Client: How does a nanobody grip a site where charged side chains and glutamines sit among hydrophobic ones, across helices and loops? The target is a DUF1289 domain-containing protein from Pseudomonas.

Target sequence: MNRIKTPCIGLCSTVYGDAVCRGCKRYDDEIIAWNGYDEARKGAVMQRLDGWLAQAMRDRCEVVDVERLLAGAKVLGVHGGSRAFVHHCAYEVIRRGARVITALEDYGIRLLPAVASLPLDELRDLLDQAVFQMAVQASTA

Starting nanobody: QVQLVETGGGLVQPGGSLRLSCTASGFPAGMNFRTWYRQAPGKQRELVAVINTKSGRTNYTDSVRGRFTISRDNTKNMVYLQMNSLKPEDTAVYYCNVATALSWGQGTQVTVSS

Folding the sequences together gives this model.
Amino acid sequence: MNRIKTPCIGLCSTVYGDAVCRGCKRYDDEIIAWNGYDEARKGAVMQRLDGWLAQAMRDRCEVVDVERLLAGAKVLGVHGGSRAFVHHCAYEVIRRGARVITALEDYGIRLLPAVASLPLDELRDLLDQAVFQMAVQASTA
Amino acid sequence: QVQLVETGGGLVQPGGSLRLSCTASGFPAGMNFRTWYRQAPGKQRELVAVINTKSGRTNYTDSVRGRFTISRDNTKNMVYLQMNSLKPEDTAVYYCNVATALSWGQGTQVTVSS
Repeated sequence: MNRIKTPCIGLCSTVYGDAVCRGCKRYDDEIIAWNGYDEARKGAVMQRLDGWLAQAMRDRCEVVDVERLLAGAKVLGVHGGSRAFVHHCAYEVIRRGARVITALEDYGIRLLPAVASLPLDELRDLLDQAVFQMAVQASTA
Repeated sequence: QVQLVETGGGLVQPGGSLRLSCTASGFPAGMNFRTWYRQAPGKQRELVAVINTKSGRTNYTDSVRGRFTISRDNTKNMVYLQMNSLKPEDTAVYYCNVATALSWGQGTQVTVSS
């Protein structure tokens, strides 16, 4: 079953009127409506999140082996890993594995020189901050 | 409202130096990465340098490593790019942001010409 799982990670920053969730980067109205969306609408939201992550990963890291990525995501307990949203899956691998992964290439992800000396938790934070900024910009367009 | 303003560009001879500044305002707590990008005419915007303003850790693309230095002044919420040993291929508009973004400031023009 390839049903799209919620991207929620339990960080509920929209409670105080934030337009964008700090955790999952969805708009507040999308979070409220999520359980009523069909698969096409959920897919559109996830494709947007994946596209922002693809932009954040450009020149920094790349998915080089999708099968290793999906297998590694499963080992790390990544919820809802999918080949349809490979950049979101790669981000979740980095997020959940930041303290335990010693070689990202075992997870199908290659680091490029511009981030090669960053600890993985700093790479996680960089990607998170880039996507949050994009989401905020889009929410005010 | 987040705003990033780049300054310090100019015309310089090969081998010269410039210092670019990135002034940030309206950033929420915890948005501590700053990245310099550049875009030459007809080319895609490319990464130059990144700093974690919290830890001070830096990284550079290979073409500028050893020549450019990114640094911070957290009391002024400023980030700098010291550019030494400039080459004609460094000619570009330079942009500052967290990382990549949907919208960008005006940038600051650097022109290296003999």

Consultant: It has to cover the hydrophobic groups while offering partners to the polar ones it takes out of water. None of these binders has been made or assayed, so every structure and outcome is a prediction. Numbering runs sequentially along each chain, without an antibody scheme.

Client: Binder N52, in CDR2, hydrogen-bonds to target E122. What does N52K do?

Consultant: Predicted binding is greatly reduced, and the mutant has no reliable bound pose. Lysine could complement glutamate's charge, but it may be too long to replace the short amide.

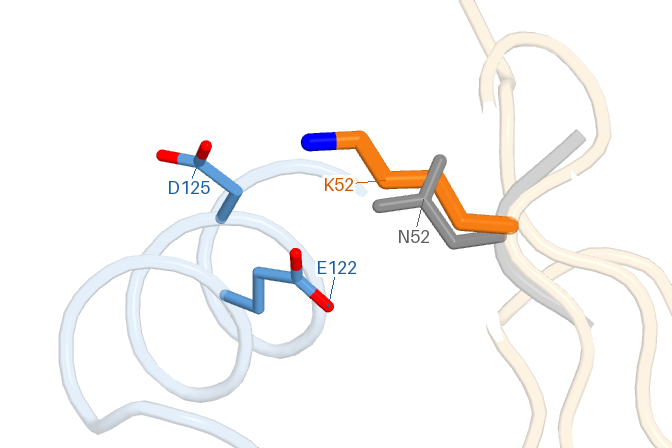
N52K beside target E122 and D125, with the old side chain gray, the new one orange and target residues blue. Only one of the repeated predictions is pictured each time, with dashes for its possible hydrogen bonds; the discussion ignores those that don't recur across predictions.

Client: Nearby, binder S55 just grazes target E122. What about S55D?

Consultant: It reduces predicted binding. The aspartate puts a negative charge near E122, and binder N52 loses its hydrogen bond to that glutamate. Repulsion is the likely cause.

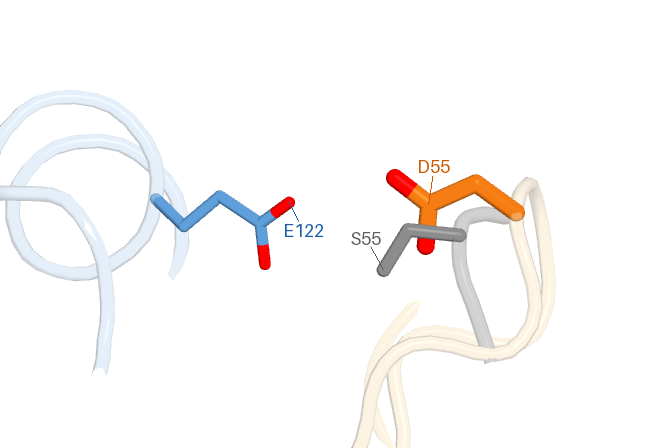
S55D beside target E122.

Client: In CDR1, the backbone of G30 hydrogen-bonds to target Q129. And G30R?

Consultant: Predicted binding is sharply reduced, with no dependable pose. Arginine has the same backbone bonding groups, so perhaps the loop needs glycine's small size or conformational freedom.

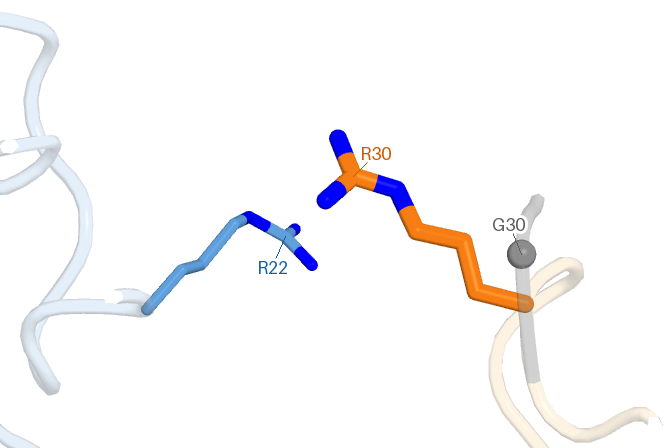
G30R with target R22.

Client: Binder F33 lies against target E122, D125, L126 and Q129, and its backbone hydrogen-bonds to Q129. How does F33L fare?

Consultant: Predicted binding is greatly reduced, and the mutant cannot be placed with confidence. Leucine is hydrophobic but branched, suggesting that the flat ring matters against this helix.

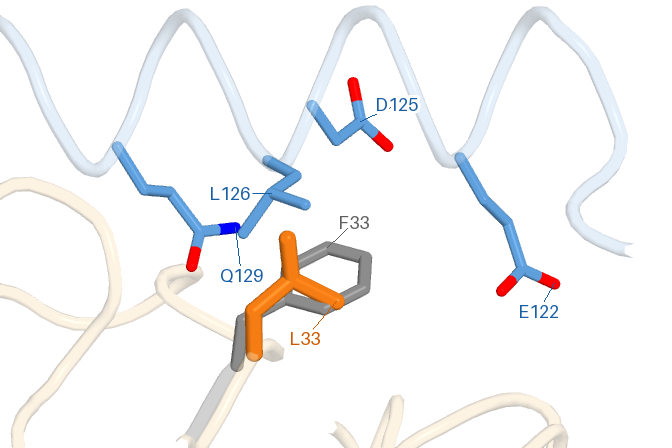
F33L laid onto the earlier design's pose, with target E122, D125, L126 and Q129.

Client: What about F33M, against those same residues?

Consultant: Again predicted binding is far lower, without a trustworthy pose. A flexible hydrophobic chain apparently cannot replace the ring's broad, rigid face.

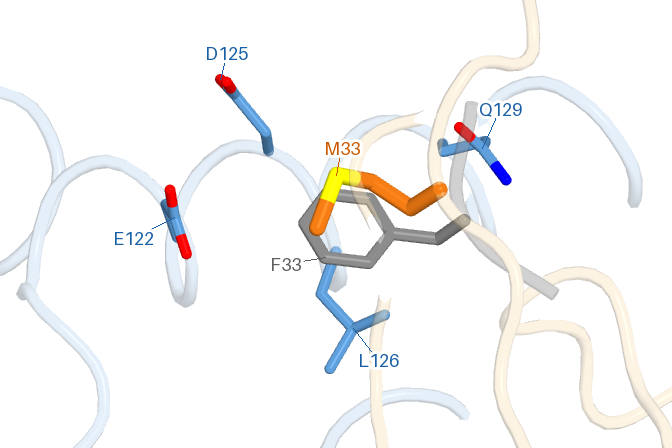
F33M with target E122, D125, L126 and Q129.

Client: And F33H?

Consultant: That also strongly reduces predicted binding and leaves the pose uncertain. Histidine is aromatic but smaller and more polar, so the position probably needs shape and hydrophobicity together.

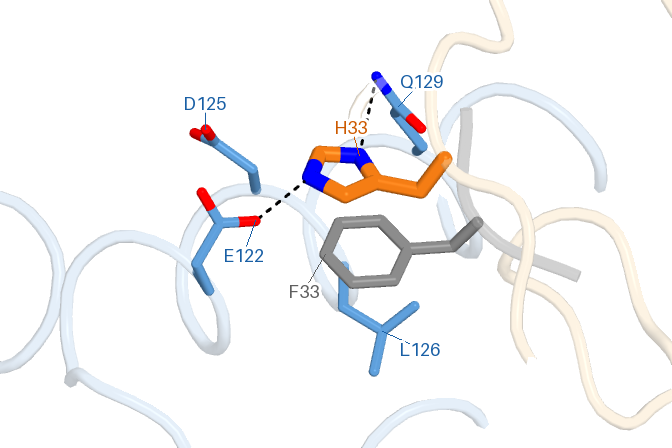
F33H with target E122, D125, L126 and Q129.

Client: Binder T35, also in CDR1, only brushes target R60. What happens with T35L?

Consultant: Predicted binding is improved, and this mutant becomes the current lead. Leucine lightly touches target R60 and L126. Elsewhere, binder N59 gains a hydrogen bond to the backbone of target A114, and binder T61 settles against that alanine. Extra hydrophobic bulk may help seat the nanobody, though leucine's faint contacts explain little.

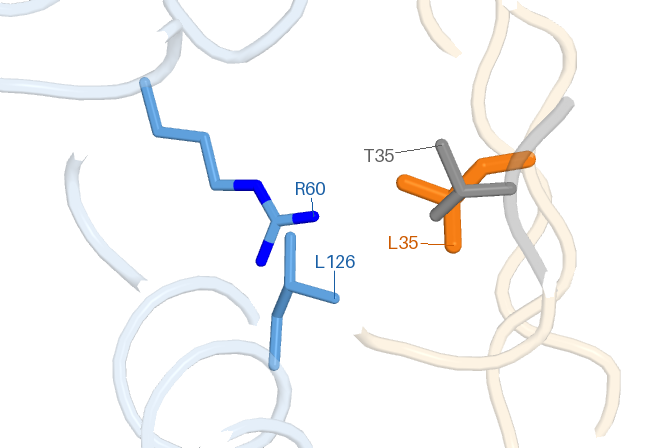
T35L with target R60 and L126.

Client: In the current lead's CDR3, L102 rests on target M134 and Q137. What does L102W do?

Consultant: Predicted binding is essentially unchanged, so leucine stays. Tryptophan keeps target M134 and trades Q137 for target W52, while binder T100 loses a backbone hydrogen bond to target Q133. The gain and losses may cancel.

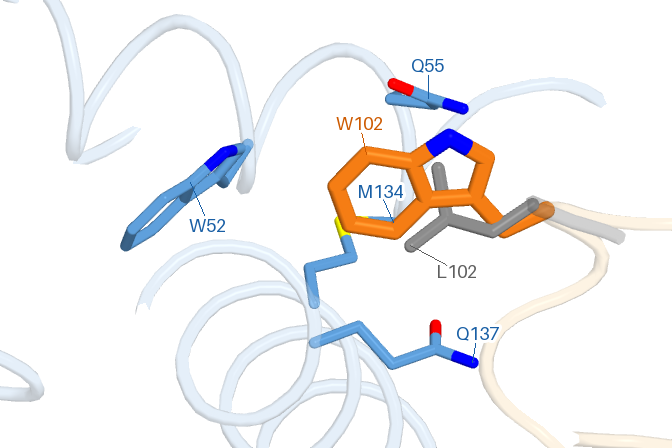
L102W with target W52, Q55, M134 and Q137.

Client: Binder T100 contacts target A130, Q133 and M134, besides making that backbone bond. And T100Q?

Consultant: It improves predicted binding and joins T35L in the current lead. Glutamine keeps the same partners. Binder M31 gains contact with target Q133, but binder Y37 loses its hydrogen bond to target R60, and binder T61 leaves target A114. These contacts do not clearly explain the improvement.

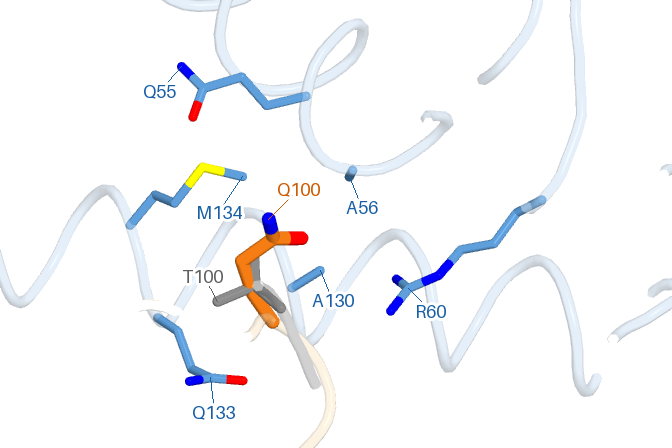
T100Q with target residues including A130, Q133 and M134.

Client: In CDR2, N59 hydrogen-bonds to target S117 and the backbone of P113 and A114, and touches A114, V115, S117 and L118. What about N59S?

Consultant: Predicted binding is improved, so the current lead takes this substitution too. Serine hydrogen-bonds to the backbone of target A114, A116 and S117, still touching V115, S117 and L118. Binder Y37 and T61 regain their lost contacts. The shorter side chain plausibly fits closer to this loop's backbone.

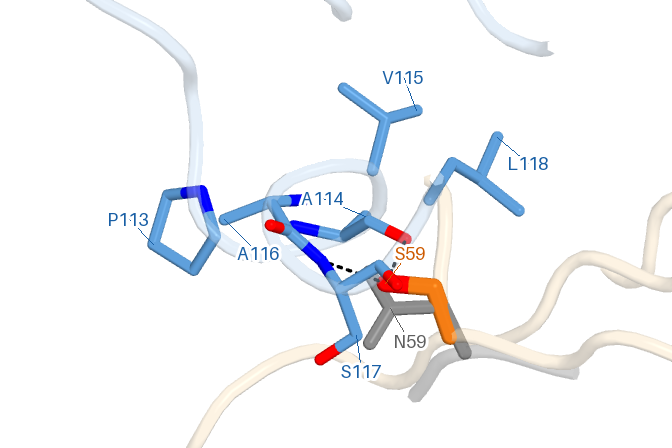
N59S beside the target loop from P113 to L118.

Client: Binder R57 lies against target P119 and E122, forming a salt bridge with the latter. How does R57V fare?

Consultant: Predicted binding is about the same, and the current lead keeps arginine. Valine still touches target E122, without the salt bridge or P119 contact, and binder M31, F33 and S59 lose some packing. The salt bridge seems dispensable, perhaps because water competes for those charges.

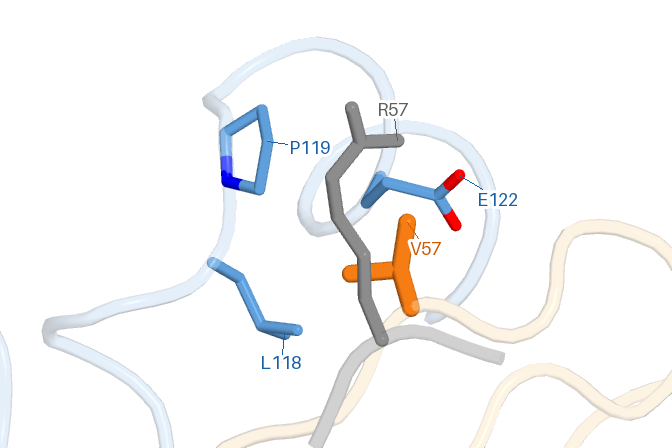
R57V with target L118, P119 and E122.

Client: Binder L102 now touches target Q133, M134 and Q137. What about L102M?

Consultant: It leaves predicted binding roughly unchanged and is not carried forward. Methionine meets the same residues, although binder M31, A99 and Q100 each lose an interaction with target Q133. This position appears to accept varied hydrophobic shapes.

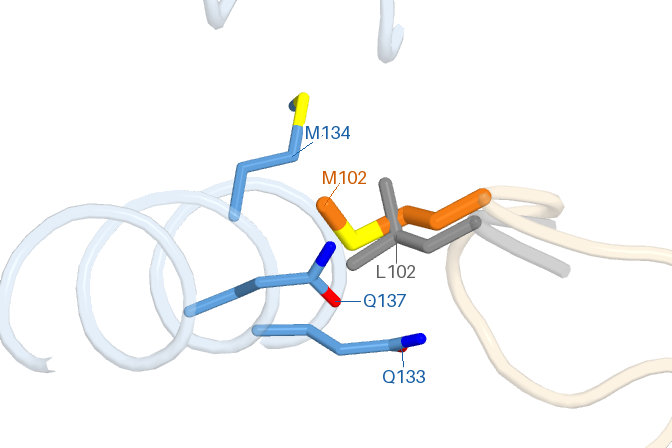
L102M with target Q133, M134 and Q137.

Client: Binder F33 still sits against target E122, D125, L126 and Q129. What does F33R do?

Consultant: Predicted binding is heavily reduced, and no credible pose emerges. Despite the acidic neighbors, a positive charge apparently cannot make up for a nonpolar ring covering target L126 and the carbon portions of nearby side chains.

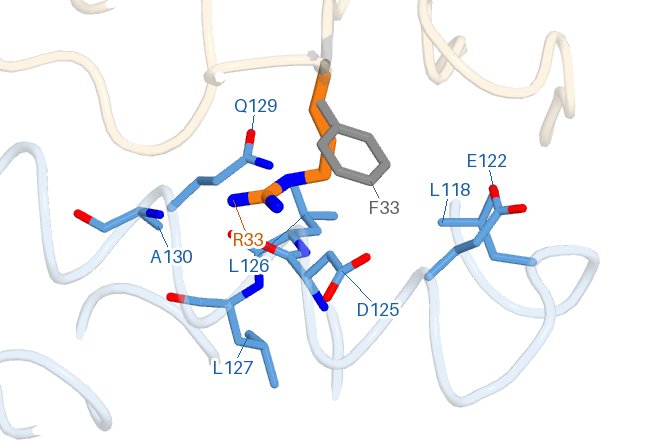
F33R laid onto the earlier design's pose, with target residues including E122, D125, L126 and Q129.

Client: In CDR3, A99 touches target Q129 and A130 and makes backbone hydrogen bonds to target R60 and Q133. And A99Y?

Consultant: Predicted binding is reduced, so alanine stays. Tyrosine rests against target Q133 but loses alanine's interactions. Binder Q100 loses its contact with target A130 and its backbone bond to Q133, and binder P28 leaves target F132. The bulky ring probably holds the loop away from the helix.

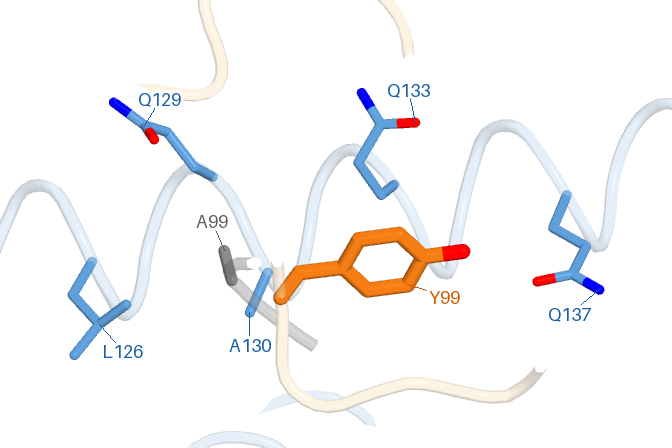
A99Y with target L126, Q129, A130, Q133 and Q137.

Client: Binder L35 makes glancing contact with target R60 and L126. What happens with L35Y?

Consultant: This reduces predicted binding. Tyrosine presses more fully against both, and binder Q100 gains packing and a hydrogen bond with target Q55. However, binder A99 loses its contact with target Q129 and its bond to Q133, while Q100 leaves target A130. Leucine may fill the available space, whereas tyrosine displaces CDR3.

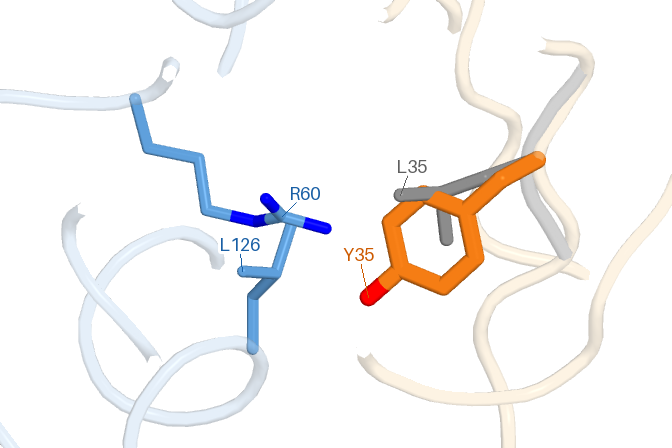
L35Y with target R60 and L126.

Client: Which design comes out best overall?

Consultant: T35L+N59S+T100Q, with a confidently modelled interface and predicted binding greatly improved over the start.

Final sequence: QVQLVETGGGLVQPGGSLRLSCTASGFPAGMNFRLWYRQAPGKQRELVAVINTKSGRTSYTDSVRGRFTISRDNTKNMVYLQMNSLKPEDTAVYYCNVAQALSWGQGTQVTVSS

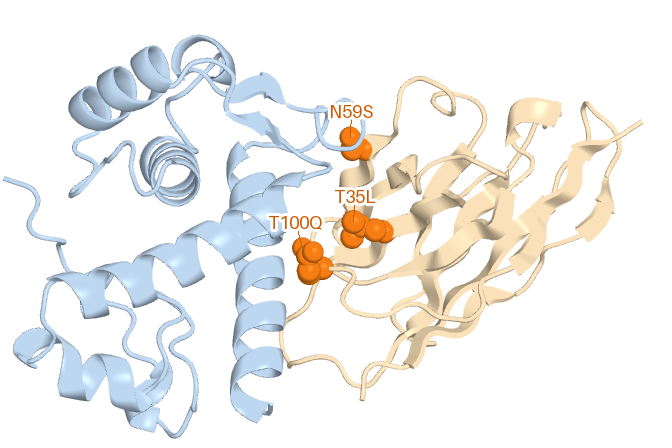
The final complex, with the target pale blue, the binder pale orange and the side chains changed by T35L+N59S+T100Q as orange spheres.

Client: So what does this target want from a binder?

Consultant: The predictions favor a close fit along the target helix from E122 to Q137. On the binder, keep phenylalanine at 33, where leucine, methionine, histidine and arginine all cost heavily. Keep G30, part of a CDR1 stretch whose backbone bonds to target Q129, and the short, neutral, polar N52 and S55, which both hydrogen-bond to target E122 in the final model.

They also favor a medium-sized hydrophobic leucine at binder position 35, a small serine hydroxyl at 59 to meet the target loop's backbone, and a compact A99 followed by glutamine at 100, both making backbone bonds to target Q133. Binder positions 57 and 102 look more forgiving: valine is tolerated at the former, and methionine or tryptophan at the latter.

Avoid negative charge beside target E122 and bulky rings at binder positions 35 and 99. Nor should nearby target acids be taken as an invitation to add positive charge, since lysine at binder 52 and arginine at 33 both greatly reduce predicted binding. Shape and hydrogen-bond geometry appear to matter more here than pairing opposite charges.